# Designing a minibinder for a Bacillota GAF domain-containing protein

A phenylalanine on a short stretch of helix is the landmark of this site on a GAF domain-containing protein from a Bacillota bacterium. Around it lie a strand, several loops and a scattering of lysines and arginines. The binder is an 85-residue miniprotein. All structures and binding outcomes here are computational estimates, and none has been measured.

Target sequence: MFMGRNLPWIKINDFLVGVGAERTVQGFCRSILNQISDLVPYDTSVAWFEMGPTRPVKLCDNLGVPAKWVTAHNNYYYKTAPAHADLNVKKATFSNYKLFQHTEYYQDFLHPLGVRYGAGIILHDLRGKTALALCLTDSKYNYGKDRRVASLLETIQPHLENYYSSLNLISKQSIDEFYLAELQEGCKTLSKREAEVAGLLC

Starting binder sequence: SDDDYEAVEYTLDASGVPEDSELVAMQEPYDDDNLPLVVYALVDERFVPVGSVVHPAPEDDEDITASFEFNGDGTAILTVTYKKS

At the outset, the binder's Val24 and Met26 rest on that phenylalanine, the target's Phe100. Every substitution is made in the binder, and each variant is compared with the working design, the best one up to that point.

## Glu28→Met

Glu28, in a binder loop, only grazes the target's Gly144. In which direction does Glu28→Met shift predicted affinity?

Downward, and the variant is dropped. It has no reliable modelled position on the target. Methionine may make an exposed loop too greasy, but so faint an original contact explains little.

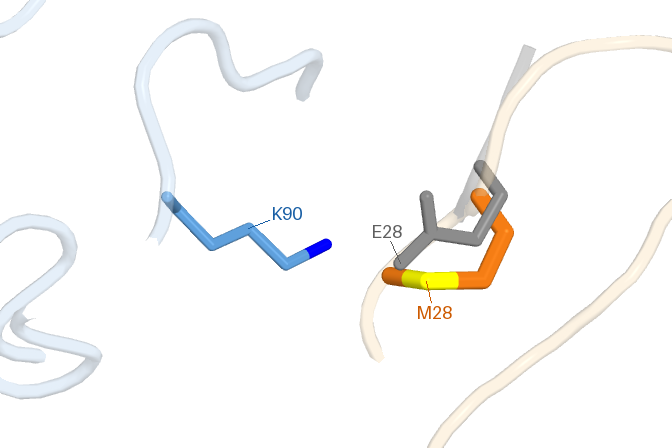
Glu28→Met near the target's Lys90, with the old side chain gray, the new one orange and target residues blue. These views use one predicted model apiece and draw its polar contacts as dashes; the text counts only contacts that most of the models share.

## Gln27→Tyr + Glu62→Tyr

Gln27, on the binder's second strand, lies against the target's Phe94, Ser95 and Asn96 and hydrogen-bonds to Asn142. The backbone of loop residue Glu62 bonds to the target's Arg116. Will two tyrosines let the binder engage more strongly?

No, less strongly, the prediction says, and neither is kept. No convincing complex emerges. Bulky rings could crowd either polar contact, and the two effects cannot be separated.

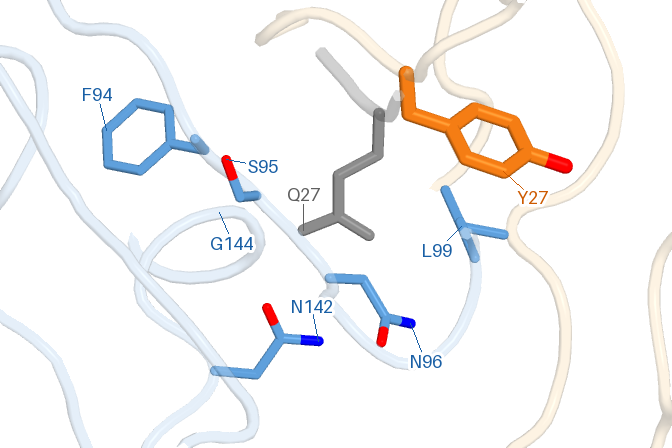
Gln27→Tyr with the target's Phe94, Ser95, Asn96 and Asn142.

## Tyr30→Trp + Glu59→Trp

In the binder's loops, Tyr30 covers the target's Gly144 and Lys145, hydrogen-bonds to Asn142 and pairs backbones with Gly144. Glu59 just brushes Lys145. How would binding shift with tryptophan at both positions?

It would likely weaken, so the working design stands. The variant's placement is uncertain. Tryptophan may be too broad for the tyrosine's berth, though losing an acid near the target's Lys145 could also matter.

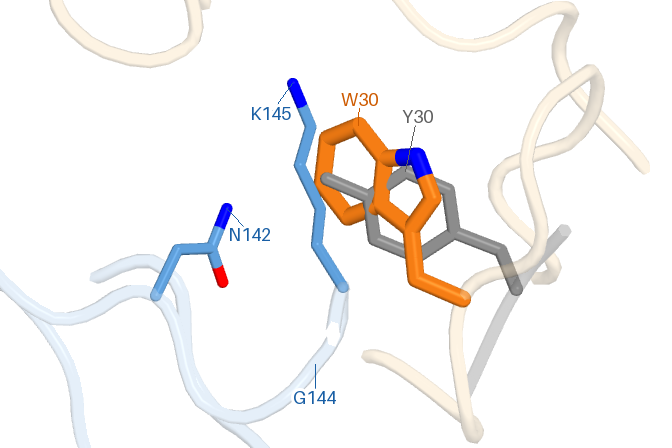
Tyr30→Trp beside the target's Asn142, Gly144 and Lys145.

## Tyr30→Lys

Here Tyr30 alone changes, at its contact with the target's Asn142, Gly144 and Lys145. What's the verdict on Tyr30→Lys?

Unfavourable, with weaker predicted binding, and tyrosine stays. Again the complex cannot be modelled with confidence. Lysine offers no flat ring to lay over the target's glycine and brings positive charge near Lys145, either of which could hurt.

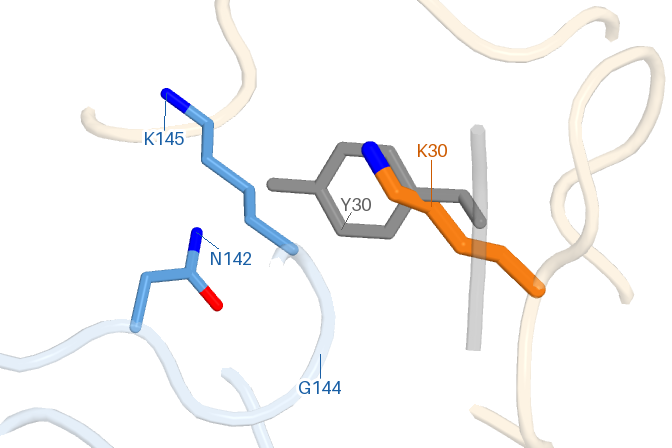
Tyr30→Lys with the target's Asn142, Gly144 and Lys145.

## Glu62→Phe

Glu62 reaches the target's Arg116 through a backbone hydrogen bond. Which way does Glu62→Phe move affinity?

Downward; affinity likely drops, and glutamate remains. The variant finds no dependable docking position. Phenylalanine has the same backbone groups, so the side chain is the likely cause: an acid seems to suit the arginine's surroundings better than a ring.

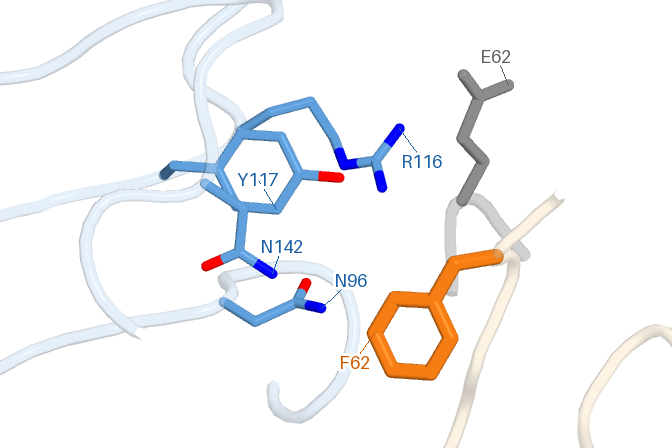
Glu62→Phe near the target's Asn96, Arg116, Tyr117 and Asn142.

## Phe47→Trp

Phe47, on the binder's fourth strand, sits against the target's Ala81, Pro82 and Ala83. Will Phe47→Trp give a firmer hold?

Yes, firmer according to the prediction, and Trp47 joins the working design. It still lies on the target's Ala81 and Pro82 and adds a hydrogen bond to the Ala81 backbone. Tryptophan's ring NH, which phenylalanine lacks, probably lets it combine nonpolar packing with a polar anchor.

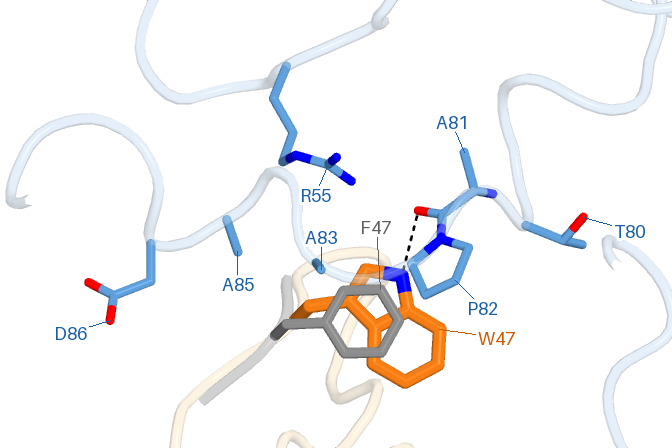
Phe47→Trp beside the target's Thr80, Ala81, Pro82 and Ala83.

## Leu37→Met + Asp61→Ala

Leu37, on the binder's third strand, skims the target's Leu99. Loop residue Asp61 forms a salt bridge with the target's Lys145, hydrogen bonds to Tyr117 and Asn142, and a bond from its own backbone to Asn96. How would binding respond to this pair?

It would likely weaken sharply, and both are discarded. No trustworthy arrangement is found. Removing such a well-connected carboxylate is the natural suspect, although neither substitution is tested alone.

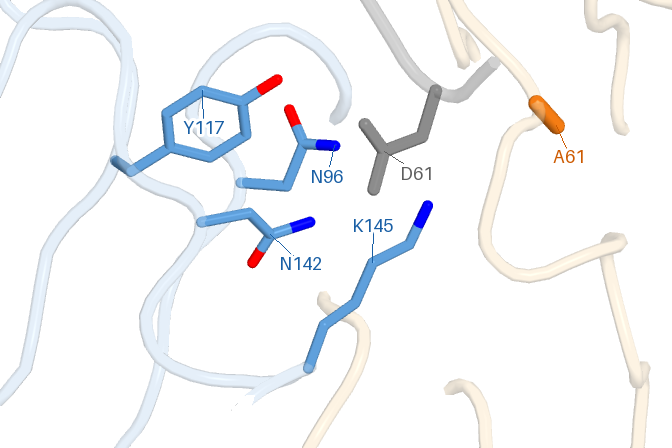
Asp61→Ala among the target's Asn96, Tyr117, Asn142 and Lys145.

## Pro29→Met + Tyr40→Leu

Loop residue Pro29 leans on the target's Phe94. Tyr40, on the third strand, touches and hydrogen-bonds to the target's Asp86. What's the verdict on changing both?

Favourable: predicted binding improves, and both are carried forward. Met29 lies against the target's Lys91, while Leu40 hardly reaches Ala83. The binder's Gln27 trades its bond to Asn142 for bonds to the backbones of Phe94 and Gly144, and its Glu22 meets Thr103. Binder Glu28 loses a salt bridge to Lys90, and Tyr30 its backbone pairing with Gly144. This reseating may explain the gain, but neither substitution can claim it alone.

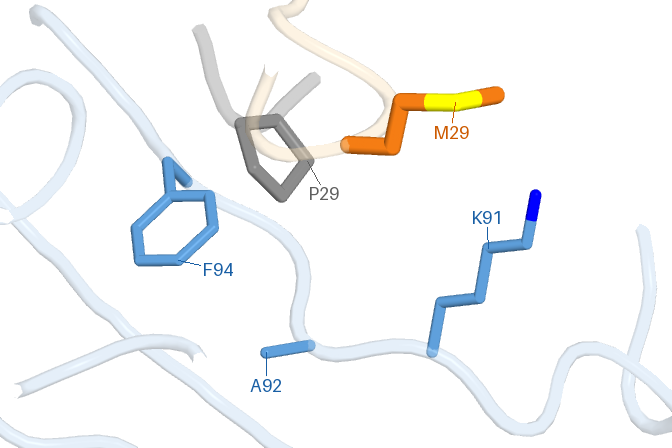
Pro29→Met with the target's Lys91, Ala92 and Phe94.

## Leu37→Lys

Leu37 still makes only glancing contact with the target's Leu99. In which direction does Leu37→Lys push affinity?

Downward, by prediction, so leucine is retained. Lys37 holds no lasting contact with the target. The binder's Gln27 loses its bond to Gly144, and its Tyr30 slips off Lys145 and Asp146. A charge may be unwelcome beside the target's leucine, or may disturb the binder's own packing.

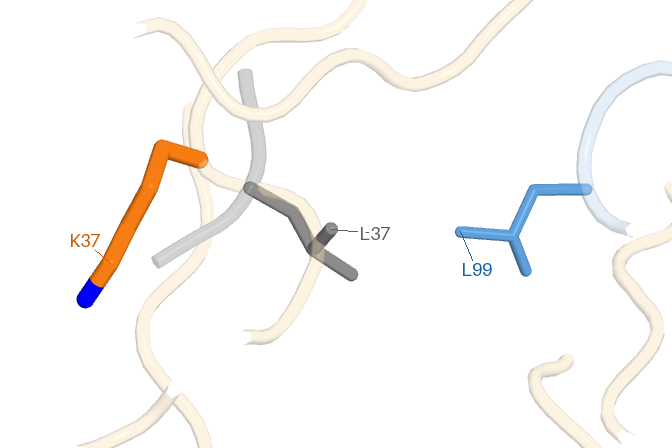
Leu37→Lys near the target's Leu99.

## Pro49→Phe

Pro49, on the fourth strand, has no consistent partner on the target. Will Pro49→Phe let the binder engage more strongly?

No, about as strongly in the model, and proline stays. Phe49 finds no partner either, and an added ring presumably earns nothing without a surface to cover.

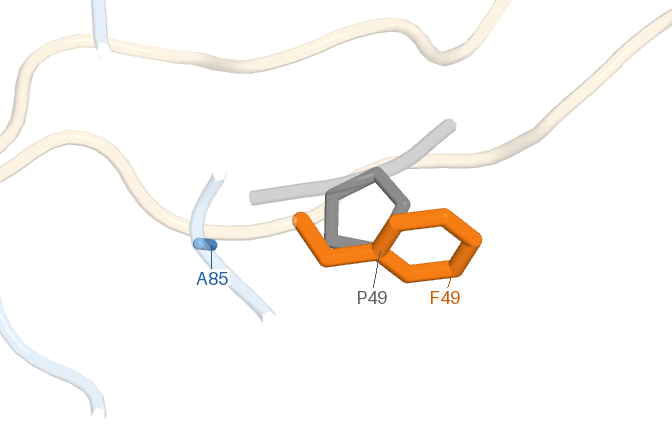
Pro49→Phe near the target's Ala85.

## Val24→Leu

Val24, on the second strand, nestles against the target's Pro82 and Phe100. How would binding shift if the binder took on Val24→Leu?

It would likely weaken a great deal, so valine remains. Leu24 touches the same two residues, but the binder's Gln27 loses its bonds to the Phe94 and Gly144 backbones, and its Met29 moves from Lys91 to Phe94. One extra carbon in a snug spot may be enough to displace the strand.

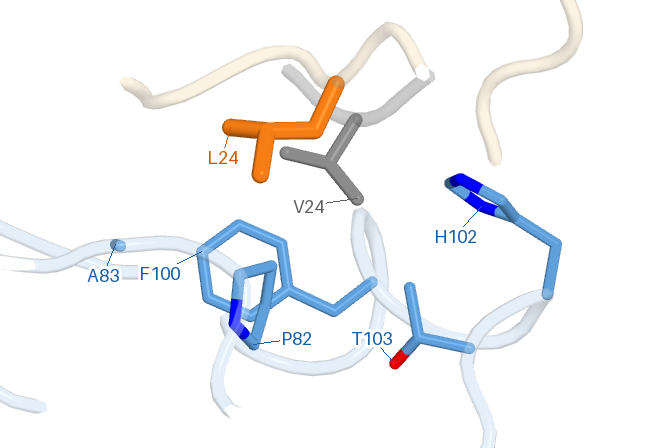
Val24→Leu with the target's Pro82, Phe100, His102 and Thr103.

## Glu45→Gln

Loop residue Glu45 is now only just within reach of the target's Lys79. What's the verdict on Glu45→Gln?

Unfavourable, with weaker binding expected, and the acid is kept. Gln45 makes no persistent contact, and the binder's Gln27 again lets go of the Phe94 and Gly144 backbones. The lost charge may have attracted the lysine, though local contacts do not explain the distant shift.

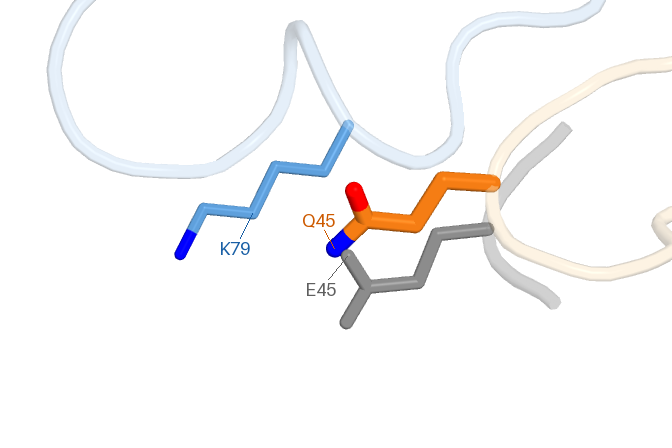
Glu45→Gln near the target's Lys79.

## Met29→Val

Met29 rests on the target's Lys91. Which way does Met29→Val shift affinity?

Neither way; affinity is likely unchanged, and methionine stays. Val29 also lies on Lys91, suggesting that this contact does not need a long side chain.

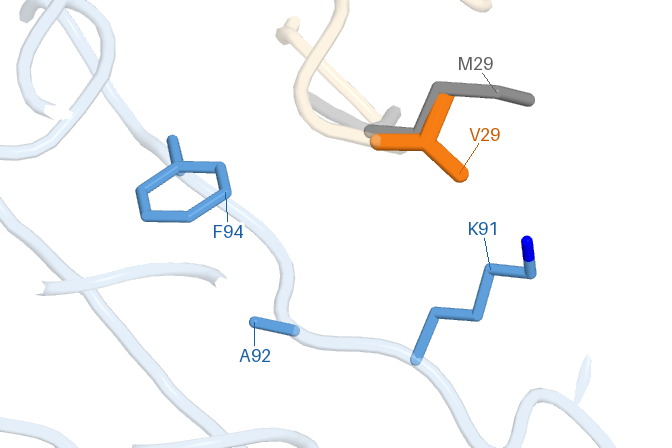
Met29→Val beside the target's Lys91, Ala92 and Phe94.

## Glu28→Arg + Glu62→Asp

Glu28 lightly touches the target's Ala92 and Thr93. Glu62 now has both a backbone hydrogen bond and a salt bridge to the target's Arg116. Will this pair tighten the binder's grip?

No, the predicted grip is about the same, and neither is adopted. Arg28 remains peripheral, while the shorter Asp62 keeps the backbone bond but loses the salt bridge. That bridge appears dispensable, and position 28 may not need an acid, unless the two substitutions offset each other.

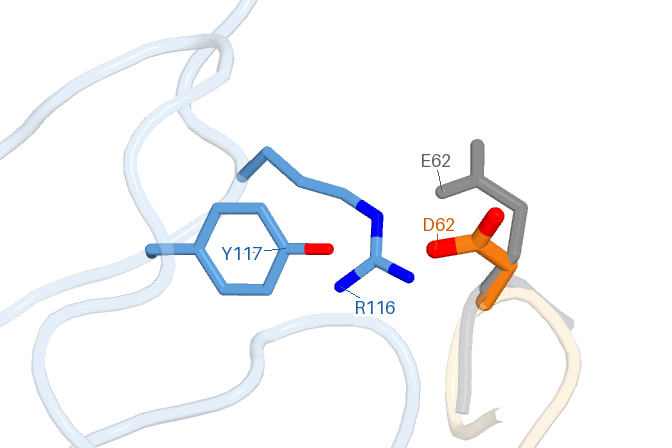
Glu62→Asp with the target's Arg116 and Tyr117.

## Met26→Leu

Met26, on the second strand, presses against the target's Pro82 and Phe100. How would Met26→Leu affect binding?

It would likely weaken, and methionine is retained. Leu26 keeps Phe100 but exchanges Pro82 for the target's His84. The binder also loses its Met29 contact with Lys91 and its Glu62 salt bridge. A flexible, unbranched chain probably fits this space better than a forked one.

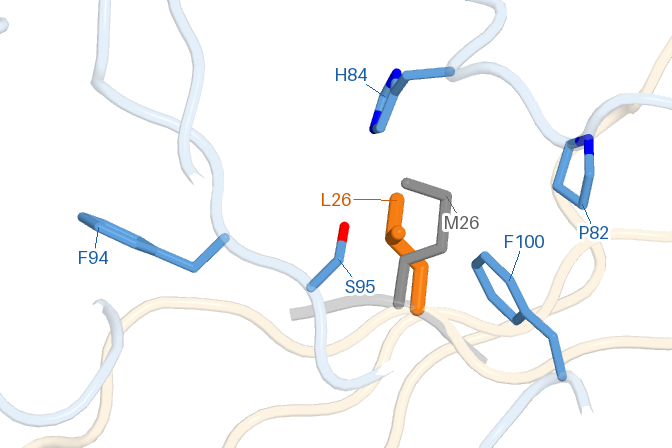
Met26→Leu among the target's Pro82, His84, Phe94 and Phe100.

## Thr65→Arg

Thr65, on the fifth strand, brushes the target's Lys98, Leu99 and Gln101. What's the verdict on Thr65→Arg?

Favourable: binding is predicted to improve, and Arg65 enters the working design. It touches the same three residues just as lightly, so the contacts leave the gain unexplained.

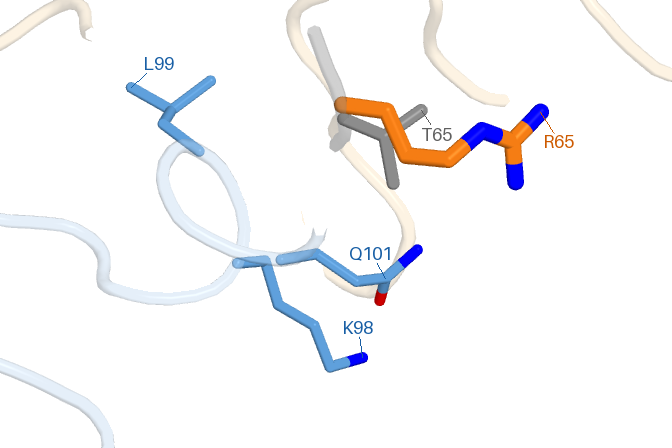
Thr65→Arg near the target's Lys98, Leu99 and Gln101.

## Leu40→Ile

Leu40 now grazes the target's Leu87. In which direction does Leu40→Ile move affinity?

Downward; affinity likely drops, and leucine stays. Ile40 skims the target's Pro82 and Ala83 instead. The binder's Gln27 loses its hold on Phe94 and its bond to Gly144, while its Met29 shifts onto Phe94, Gly144 and Lys145. Branching nearer the backbone may alter how the binder's sheet sits.

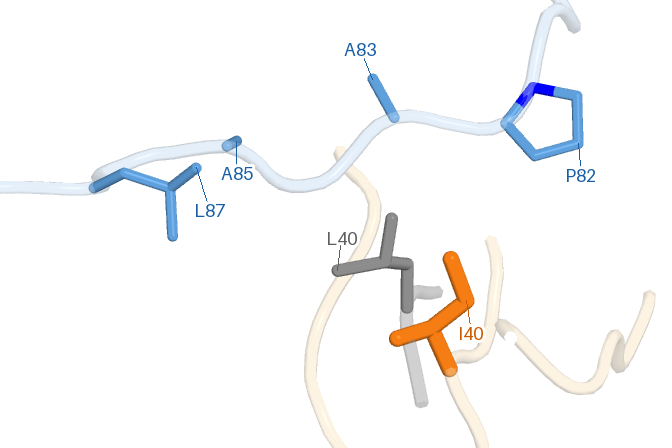
Leu40→Ile with the target's Pro82, Ala83, Ala85 and Leu87.

## The resulting design

The best design overall carries Pro29→Met + Tyr40→Leu + Phe47→Trp + Thr65→Arg. Its modelled interface is confident, and its predicted binding is far better than the starting binder's.

Final binder sequence: SDDDYEAVEYTLDASGVPEDSELVAMQEMYDDDNLPLVVLALVDERWVPVGSVVHPAPEDDEDIRASFEFNGDGTAILTVTYKKS

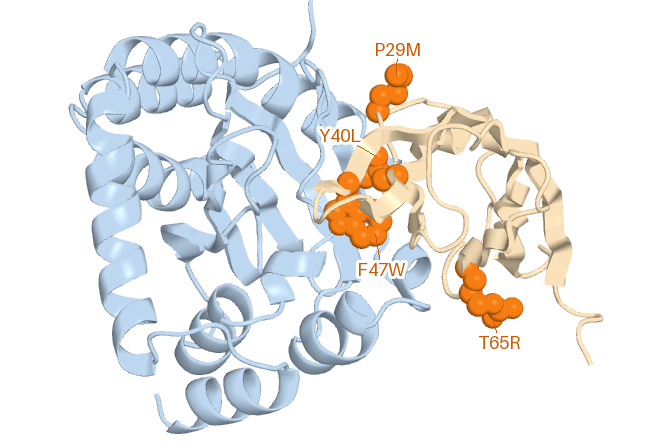
The whole final complex, with the target pale blue, the binder pale orange and side chains that differ from the start as orange spheres.

## What this target wants from a binder

The predictions favor a closely fitted nonpolar centre, with the binder's compact Val24 and flexible Met26 on the target's Phe100. Leucine fares worse at both, especially at 24. Nearby, tryptophan at binder position 47 both covers the target's Thr80–Pro82 stretch and hydrogen-bonds to its backbone.

They also favor the binder's Gln27 bonded to the backbones of the target's Phe94 and Gly144, an arrangement that several weaker variants disrupt. The ring of binder Tyr30 lies along the target's Gly144–Arg147 segment. The binder's acidic Asp61, Glu62 and Asp63 meet the target's Lys145, Arg116 and Lys98, respectively, although aspartate seems acceptable at 62.

At the binder's edges, the predictions prefer leucine at 37 and 40, glutamate at 45 and arginine at 65, while tolerating valine at 29 and phenylalanine at 49. They argue against an aromatic ring at 62, lysine at 30 or 37, methionine at 28, and assuming that one similar-looking hydrophobic side chain can stand in for another.